# Mutating a nanobody against polyketide cyclase

Target, polyketide cyclase: MIEVQEHGELGAPAPRVWGLVADFGGFVEMLVASRNGEVTTHGSGVGMTRTVDVDGERLVERLDEVDEERWRTRYSMIVTGPLPIADYQATITLNPLRHDRCRLDWAGSFVPDGATEDDAAAAVRAVYVEGIALMRQRFGG

Starting nanobody binder, numbered sequentially rather than by an antibody scheme: QVQLQESGGGLVQAGGSLRLSCAASGSSIAYATVGWYRQAPGKQREFVAISKDDETEYAGSVKGRFTISRDNAKNTVYLQMNSLEPEDTAVYYCNVRGIFQQYWGQGTQVTVSA

A model of the two together, with the target as the first chain:
Amino acid sequence: MIEVQEHGELGAPAPRVWGLVADFGGFVEMLVASRNGEVTTHGSGVGMTRTVDVDGERLVERLDEVDEERWRTRYSMIVTGPLPIADYQATITLNPLRHDRCRLDWAGSFVPDGATEDDAAAAVRAVYVEGIALMRQRFGG
Amino acid sequence: QVQLQESGGGLVQAGGSLRLSCAASGSSIAYATVGWYRQAPGKQREFVAISKDDETEYAGSVKGRFTISRDNAKNTVYLQMNSLEPEDTAVYYCNVRGIFQQYWGQGTQVTVSA
């Protein structure tokens, strides 16, 4: 089981950033927008899924937990996407900071699938690093 | 954020060779689609070569003369250009398709003299 975590400071308060992070479809829709990615959702609340399609490569993720008091979500991949990983679970947590800012922490656990541990970890780290960069573009940082 | 820096351009006589490099920093590009494009004065930027996974594709005008490659340990993409012709004169750009964004270098000039 490999673990990867990344973080970044955002120029907006946690509740404002949470409005996007807790939108299970909208969060990823924002992330894949520049790649003309498509996101569809099924269901609502915990147990809902998002289907993400970018350039014909598709994955499905399930929302496993939402903690409104701690600004924390947990989700898992239920249909394998293009990355060389399996048993993927991830958590996003927002931590309030001074002066109407917050820190976003993104952590995942997984096993390699068709790649080395280092290559699988690098792929997941790229998701978090690029995703956090887009969040900083959206909210400042 | 991925930052790209091209190098290896210059002036070369027709029939000569050059090797372009594109060093990436900020994140690994191991799983990214990478490519080379070029733009001659007064023309649109055009496709030269692309590498995805272990597959490569080339523009017809360079096939057999140019080879794209990468060294994931160095986070670097290369373009080996052989049998250069004056028509290959252009600014060459590195492109990386990341997870959510595309990245471009600033370009490196290649000039092929008769």

All structures and binding outcomes here are computed predictions, and none is measured in an assay.

## CDR1, CDR3 and the target helix around Glu130

Round 1 gives the binder glycine in place of Ser27, phenylalanine in place of Tyr31, tyrosine in place of Arg97 and threonine in place of Ile99. Per the run, the set appears to compromise predicted binding severely against the starting design, which remains the reference.

In the reference, Arg97 forms a salt bridge with target Asp55, Ile99 lies against target Ala126, Val127 and Glu130, and Tyr31 meets target Ala123. Ser27 has no steady partner. The variant cannot be placed reliably, so the loss of the charge pair and of hydrophobic bulk is only a possible explanation.

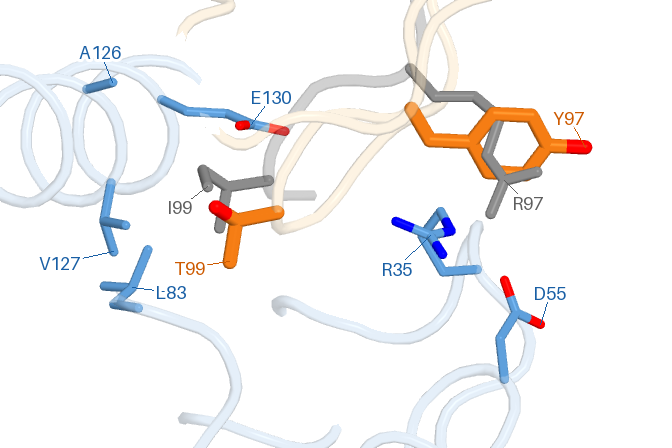
Threonine in place of Ile99 and tyrosine in place of Arg97 near target Arg35, Asp55 and Val127, with old side chains gray, new ones orange and target residues blue. Dashes in these pictures mark polar contacts in a single prediction; some don't hold up in repeat predictions, and the text doesn't count them.

Round 2 logs methionine in place of Gln101, with the binder predicted to be tighter than the reference. Glutamine rests on target Leu134. Methionine keeps that contact and adds both packing and a backbone hydrogen bond with target Glu130. A flexible, nonpolar side chain probably suits the leucine better than an amide does, letting the loop settle against the helix. Met101 is carried forward.

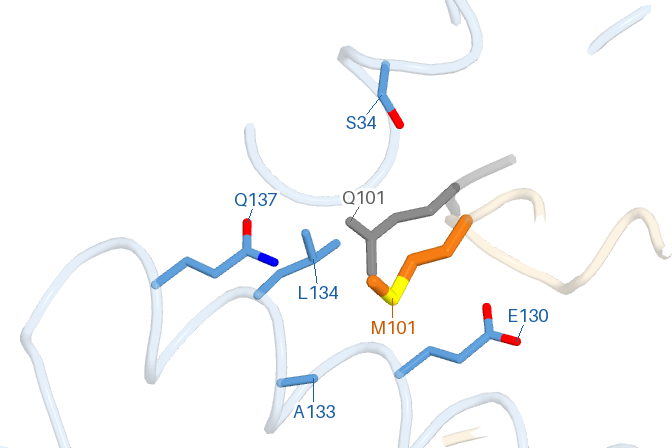
Methionine in place of Gln101, with target Glu130, Ala133 and Leu134.

Round 3 puts phenylalanine in place of Tyr31. According to the prediction, this makes the binder worse at holding the target. In the current reference, Tyr31 lies on target Ala123 and Ala126 and hydrogen-bonds to target Glu130. Phenylalanine lacks the hydroxyl and sits against target Pro84 and Ala123. The lost hydrogen bond is the likely cost in this pose, and tyrosine stays.

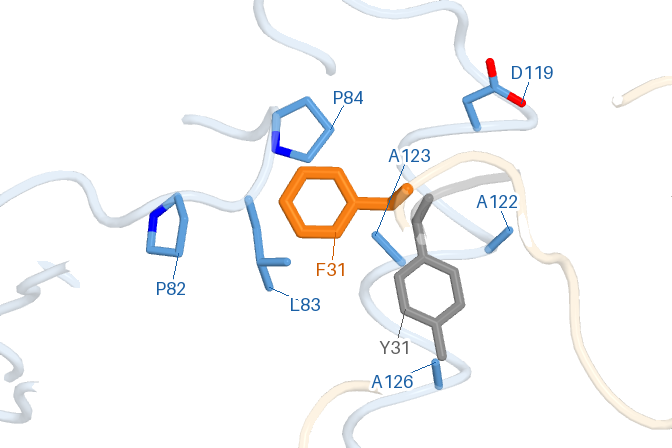
Phenylalanine in place of Tyr31, with target Pro84, Ala123 and Ala126.

Round 4 tries tyrosine in place of Phe100. By the model's reckoning, the variant is a weaker binder than the reference. Both rings nestle among target Leu31, Val32, Val127, Glu130, Gly131 and Leu134, with backbone hydrogen bonds to target Ser34 and Glu130. These unchanged contacts do not explain the drop, although burying a hydroxyl in a mostly hydrophobic pocket may carry a penalty. Phe100 is retained.

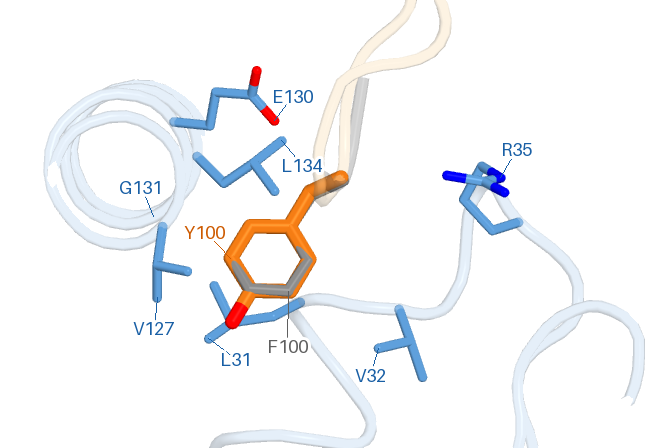
Tyrosine in place of Phe100, among target Leu31, Val32, Val127 and Leu134.

## Around target Asp119, Glu130 and Arg35

Round 5 introduces arginine in place of both Ser28 and Gly98. In a word, the predicted outcome is better. Ser28 only grazes target Ala122, whereas Arg28 packs against it and forms a salt bridge with target Asp119. Arg98 keeps glycine's backbone hydrogen bond to target Arg35, lies along target Ala126 and pairs with target Glu130.

Binder Tyr31 also moves. It leaves target Ala123, Ala126 and Glu130 for target Pro84, Ala115 and a hydrogen bond to the backbone of Gly114. Matching the acidic helix with positive charges plausibly explains the gain, but neither arginine can be credited alone. Both enter the reference.

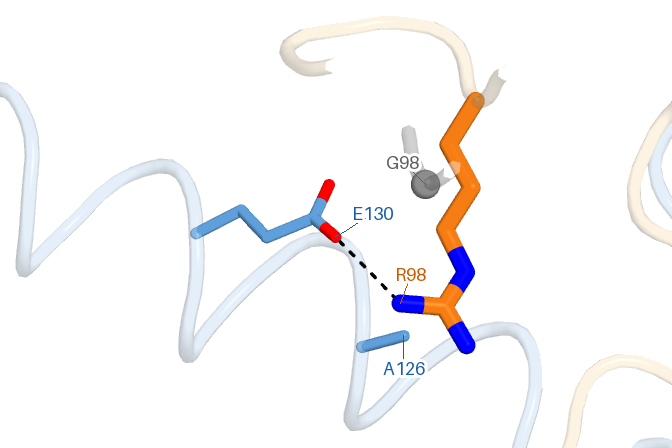
Arginine in place of Gly98, with target Ala126 and Glu130.

Round 6 enters glutamate in place of Gln102, and the binder is expected to bind as before. Glutamine leans on target Arg35, while glutamate hardly reaches it. Despite the opposite charges, no salt bridge appears. The reference is unchanged.

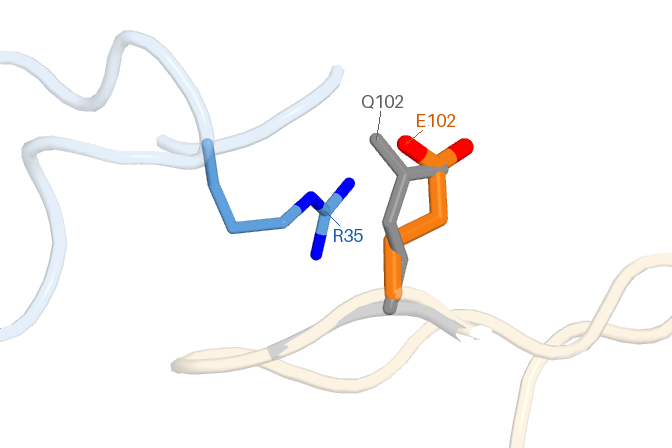
Glutamate in place of Gln102, with target Arg35.

Round 7 combines tyrosine in place of Ala30 with phenylalanine in place of Tyr103. Per the run, the pair appears to compromise predicted binding. Tyr30 makes fuller contact with target Asp119, but neighboring binder Tyr31 shifts to target Ala123 and loses target Gly114, Ala115 and Asp119. Phe103 still rests on target Glu130, without the hydrogen bond. Crowding in CDR1, the missing hydroxyl or both could be responsible, and neither mutation is kept.

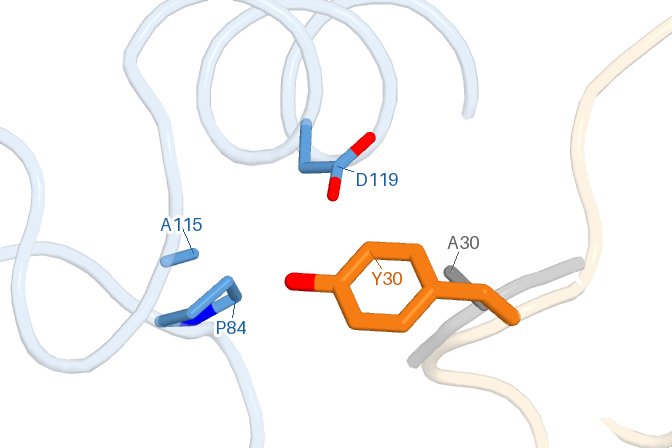
Tyrosine in place of Ala30, with target Pro84, Ala115 and Asp119.

## The CDR3 tip and the neighboring loops

Round 8 logs lysine in place of Arg28, valine in place of Ile99, tyrosine in place of Phe100 and histidine in place of Tyr103. The binder is predicted to be far looser than the reference, which stands.

No dependable pose emerges. The mutations involve the salt bridge from Arg28 to target Asp119, the packing of Ile99, now on target Pro82 and Leu83, and the hydrogen bond from Tyr103 to target Glu130. Tyr100 is unfavorable alone in round 4, but its share of this larger loss is unknown.

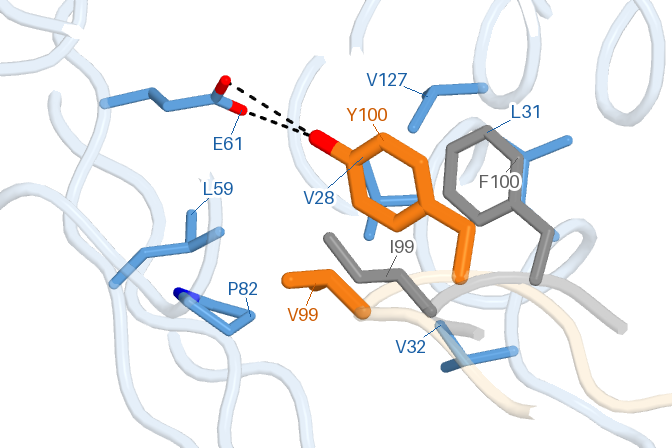
Tyrosine in place of Phe100 and valine in place of Ile99, with target Leu31, Val32, Leu59, Pro82 and Val127.

Round 9 brings phenylalanine in place of Tyr31, serine in place of Ala32, glycine in place of Asp54 and glutamate in place of Gln102. According to the prediction, these make the binder better at holding the target, and all are carried forward.

Phe31 keeps the packing on target Pro84, Ala115 and Asp119 but gives up the hydrogen bond to target Gly114. Ser32 and Gly54 have no steady contacts, and Glu102 only brushes target Arg35. Elsewhere, binder Lys52 gains a hydrogen bond to the backbone of target Asp55. That may help, though the contacts do not single out a responsible mutation. Unlike in round 3, the hydroxyl being removed is no longer bonded to target Glu130, which may make it easier to spare.

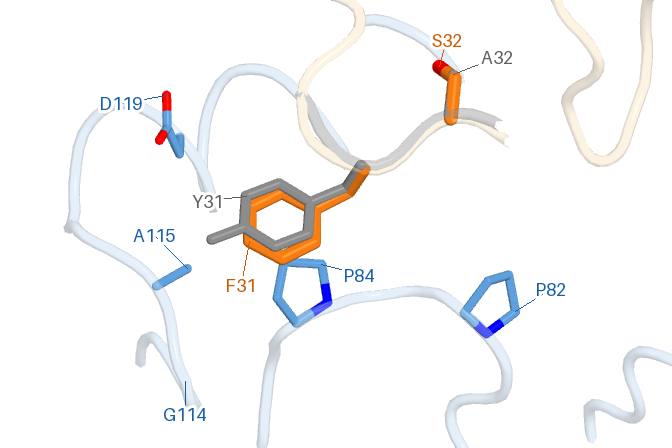
Phenylalanine in place of Tyr31 and serine in place of Ala32, with target Pro84, Gly114, Ala115 and Asp119.

Round 10 tests aspartate in place of the binder's Glu57. By the model's reckoning, the variant is about as good a binder as the reference. Neither residue makes lasting contact with the target, so shortening the side chain at constant charge probably matters little. The binder keeps Glu57.

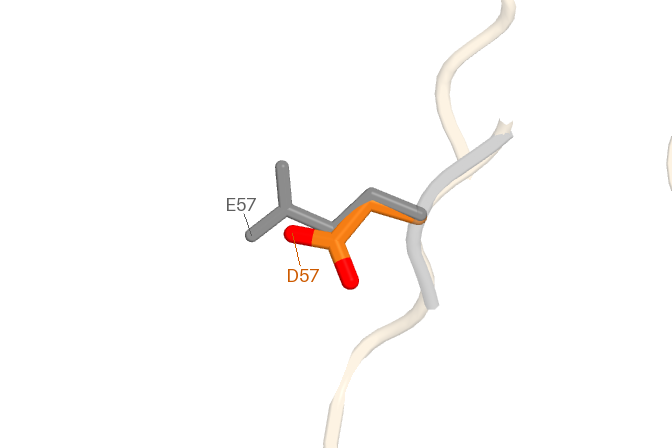
Aspartate in place of binder Glu57, with no target residue close enough to draw.

Round 11 has glycine in place of Ser27, tyrosine in place of Lys52, arginine in place of Phe100 and phenylalanine in place of Tyr103. Summed up briefly, the prediction is far worse, and the set is dropped.

The model cannot settle on a complex. In the reference, Phe100 fills the hydrophobic pocket, where it also meets target Trp106, and a charged arginine should suit that site poorly. The mutations also remove the charge that pairs Lys52 with target Glu57 and the hydroxyl of Tyr103, while Ser27 has only a glancing contact with target Ala126 to lose. These effects cannot be separated.

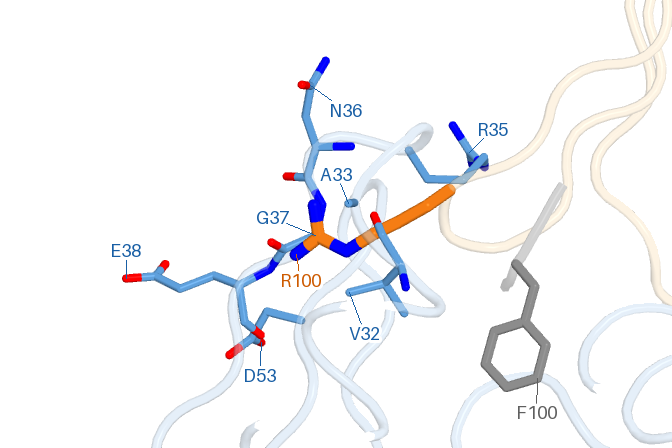
Arginine in place of Phe100, with the variant laid onto the reference pose near target Val32, Arg35, Glu38 and Asp53.

## CDR3 between target Arg35 and the helix

Round 12 enters serine in place of Arg28, isoleucine in place of Ala30, arginine in place of Glu55 and asparagine in place of Arg98. The binder is now expected to bind much less readily, so the reference holds.

The salt bridges to target Asp119 and Glu130 disappear. Asn98 retains only the backbone hydrogen bond to target Arg35, and binder Ile99 slides from target Leu83 toward target Val52, Val54 and Glu57. Ile30 gains packing on target Asp119, while Arg55 finds no steady partner. The lost charge pairs are a likely cause.

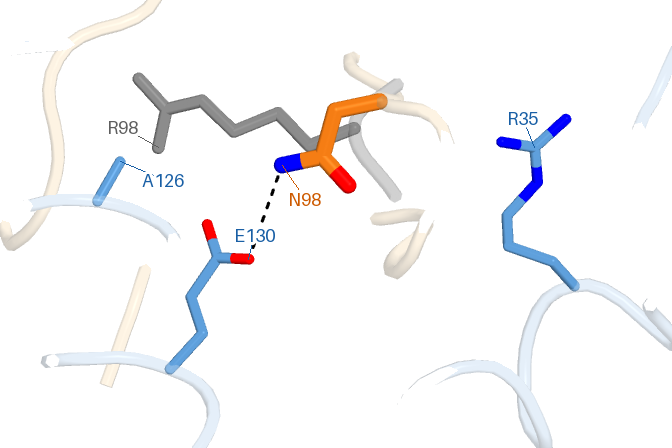
Asparagine in place of Arg98, with target Arg35, Ala126 and Glu130.

Round 13 puts tyrosine in place of Phe31, leucine in place of Arg98, threonine in place of Ile99 and leucine in place of Phe100. Per the run, predicted binding appears to fall sharply, and none is kept.

Leu98 touches target Glu130 but cannot pair with its charge. Thr99 leaves target Leu59, Pro82 and Leu83 for target Val127, and the smaller Leu100 misses target Val32, Trp106 and Gly131. Tyr31 retains only target Pro84, and binder Arg97 loses its salt bridge to target Asp55. New backbone hydrogen bonds form along CDR3, but they apparently cannot make up for the lost side-chain fit.

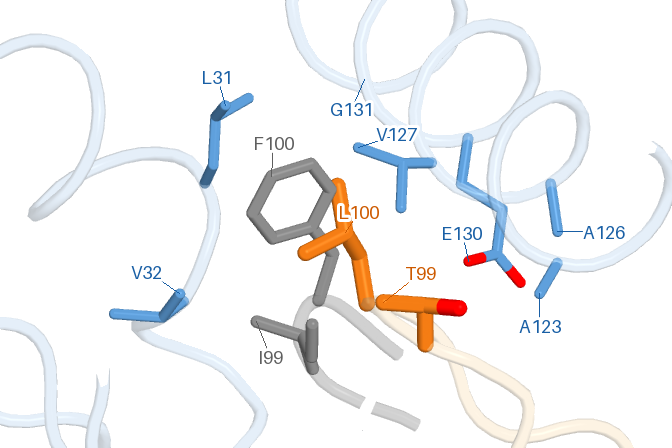
Leucine in place of Phe100 and threonine in place of Ile99, with target Leu31, Val32, Val127 and Glu130.

Round 14 logs serine in place of Arg28 and glycine in place of Arg98, with the binder predicted to be far looser than the reference. This reversal of round 5 removes the salt bridges to target Asp119 and Glu130. Binder Ile99 returns to target Ala126 and Val127, and binder Lys52 lets go of target Asp55 and Glu57. The arginine pair therefore seems to support the wider pose as well as its own contacts, and it stays.

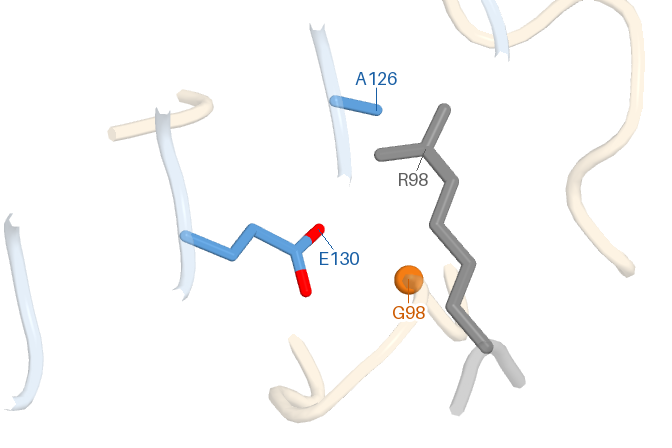
Glycine in place of Arg98, with target Ala126 and Glu130.

## CDR2 and the hydrophobic pocket

Round 15 tries glycine in place of binder Asp53. According to the prediction, this leaves the binder about equally able to hold the target. Neither residue has a steady target contact. Adjacent Lys52 loses its salt bridge with target Glu57, suggesting that this bridge is dispensable or its loss offset here. The mutation is not adopted.

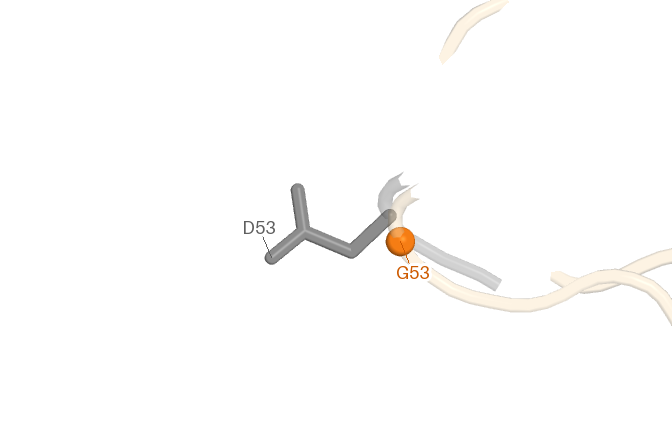
Glycine in place of binder Asp53, with no target residue close enough to draw.

Round 16 combines lysine in place of both Arg28 and Phe31, arginine in place of Lys52 and isoleucine in place of Phe100. By the model's reckoning, the variant is a much weaker binder, and the reference stands.

Without a trustworthy pose, only the old contacts offer clues. Positions 28 and 52, which face target Asp119 and Glu57, stay positive but change shape. The aromatic rings on target Pro84 and in the pocket are both gone. Branched isoleucine may fill that pocket poorly, though its effect is not isolated.

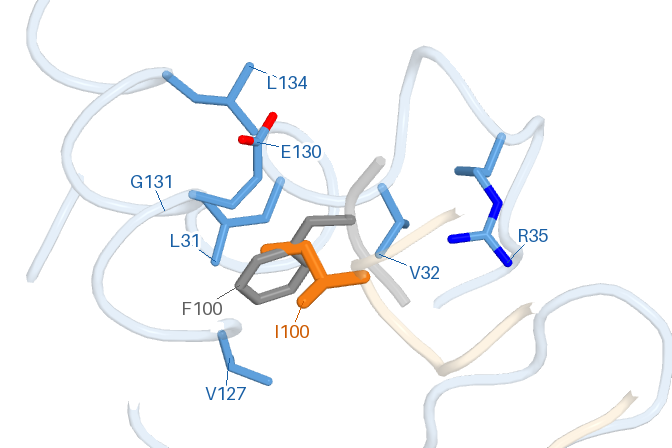
Isoleucine in place of Phe100, with target Leu31, Val32, Val127 and Leu134.

Round 17 has leucine in place of Phe31, lysine in place of Arg98, valine in place of Ile99 and isoleucine in place of Tyr103. In short, the predicted result is far worse, and the set is discarded.

Again the complex is too uncertain to read. In the reference, Phe31 and Ile99 cover the target loop from Pro82 to Pro84, while Arg98 and Tyr103 hold target Glu130. Broadly preserving charge or hydrophobicity may not suffice when reach and shape change at several positions together.

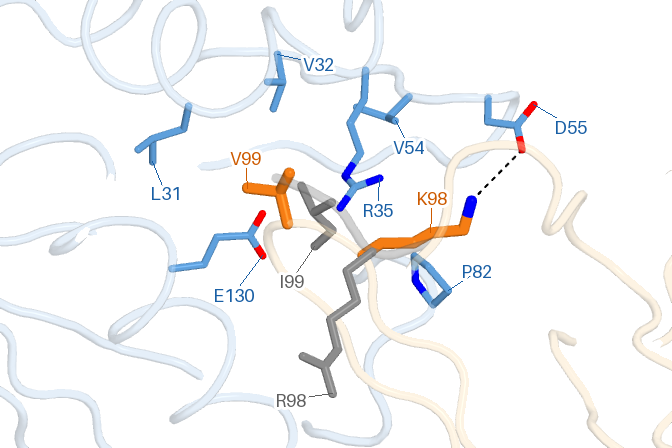
Valine in place of Ile99 and lysine in place of Arg98, with target Arg35, Val54, Pro82 and Glu130.

## The interface as a whole

The best design comes from round 9 and is predicted to bind far better than the start. It carries the mutations to Arg28, Phe31, Ser32, Gly54, Arg98, Met101 and Glu102.

Final sequence: QVQLQESGGGLVQAGGSLRLSCAASGSRIAFSTVGWYRQAPGKQREFVAISKDGETEYAGSVKGRFTISRDNAKNTVYLQMNSLEPEDTAVYYCNVRRIFMEYWGQGTQVTVSA

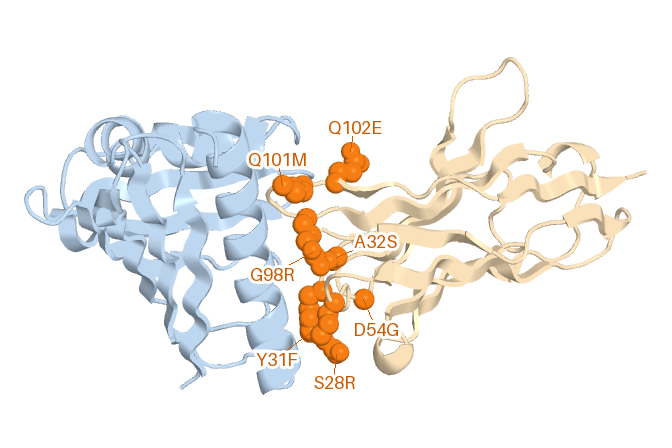
The final complex, with the target pale blue, the binder pale orange and side chains that differ from the start as orange spheres.

The predictions favor a hydrophobic CDR3 tip. Phe100 fills the pocket lined by target Leu31, Val32, Trp106, Val127 and Leu134, and does better there than tyrosine. Met101 does better than glutamine beside target Leu134. Ile99 covers target Leu59, Pro82 and Leu83, though it is never tested alone.

Around that tip, the predictions favor long, positive side chains facing the target's acids, especially Arg28 and Arg98 together against target Asp119 and Glu130. Binder Arg97 and Lys52 pair with target Asp55 and Glu57, and Tyr103 offers a hydroxyl to target Glu130, although their individual value is less certain. Position 31 appears to suit an aromatic ring, with a hydroxyl useful when it reaches target Glu130.

The modelled results argue against polar or smaller side chains in the pocket, against removing the arginine pair, and against stacking seemingly conservative mutations at contact positions. Single mutations at peripheral binder positions 53, 57 and 102 leave predicted binding about where it is.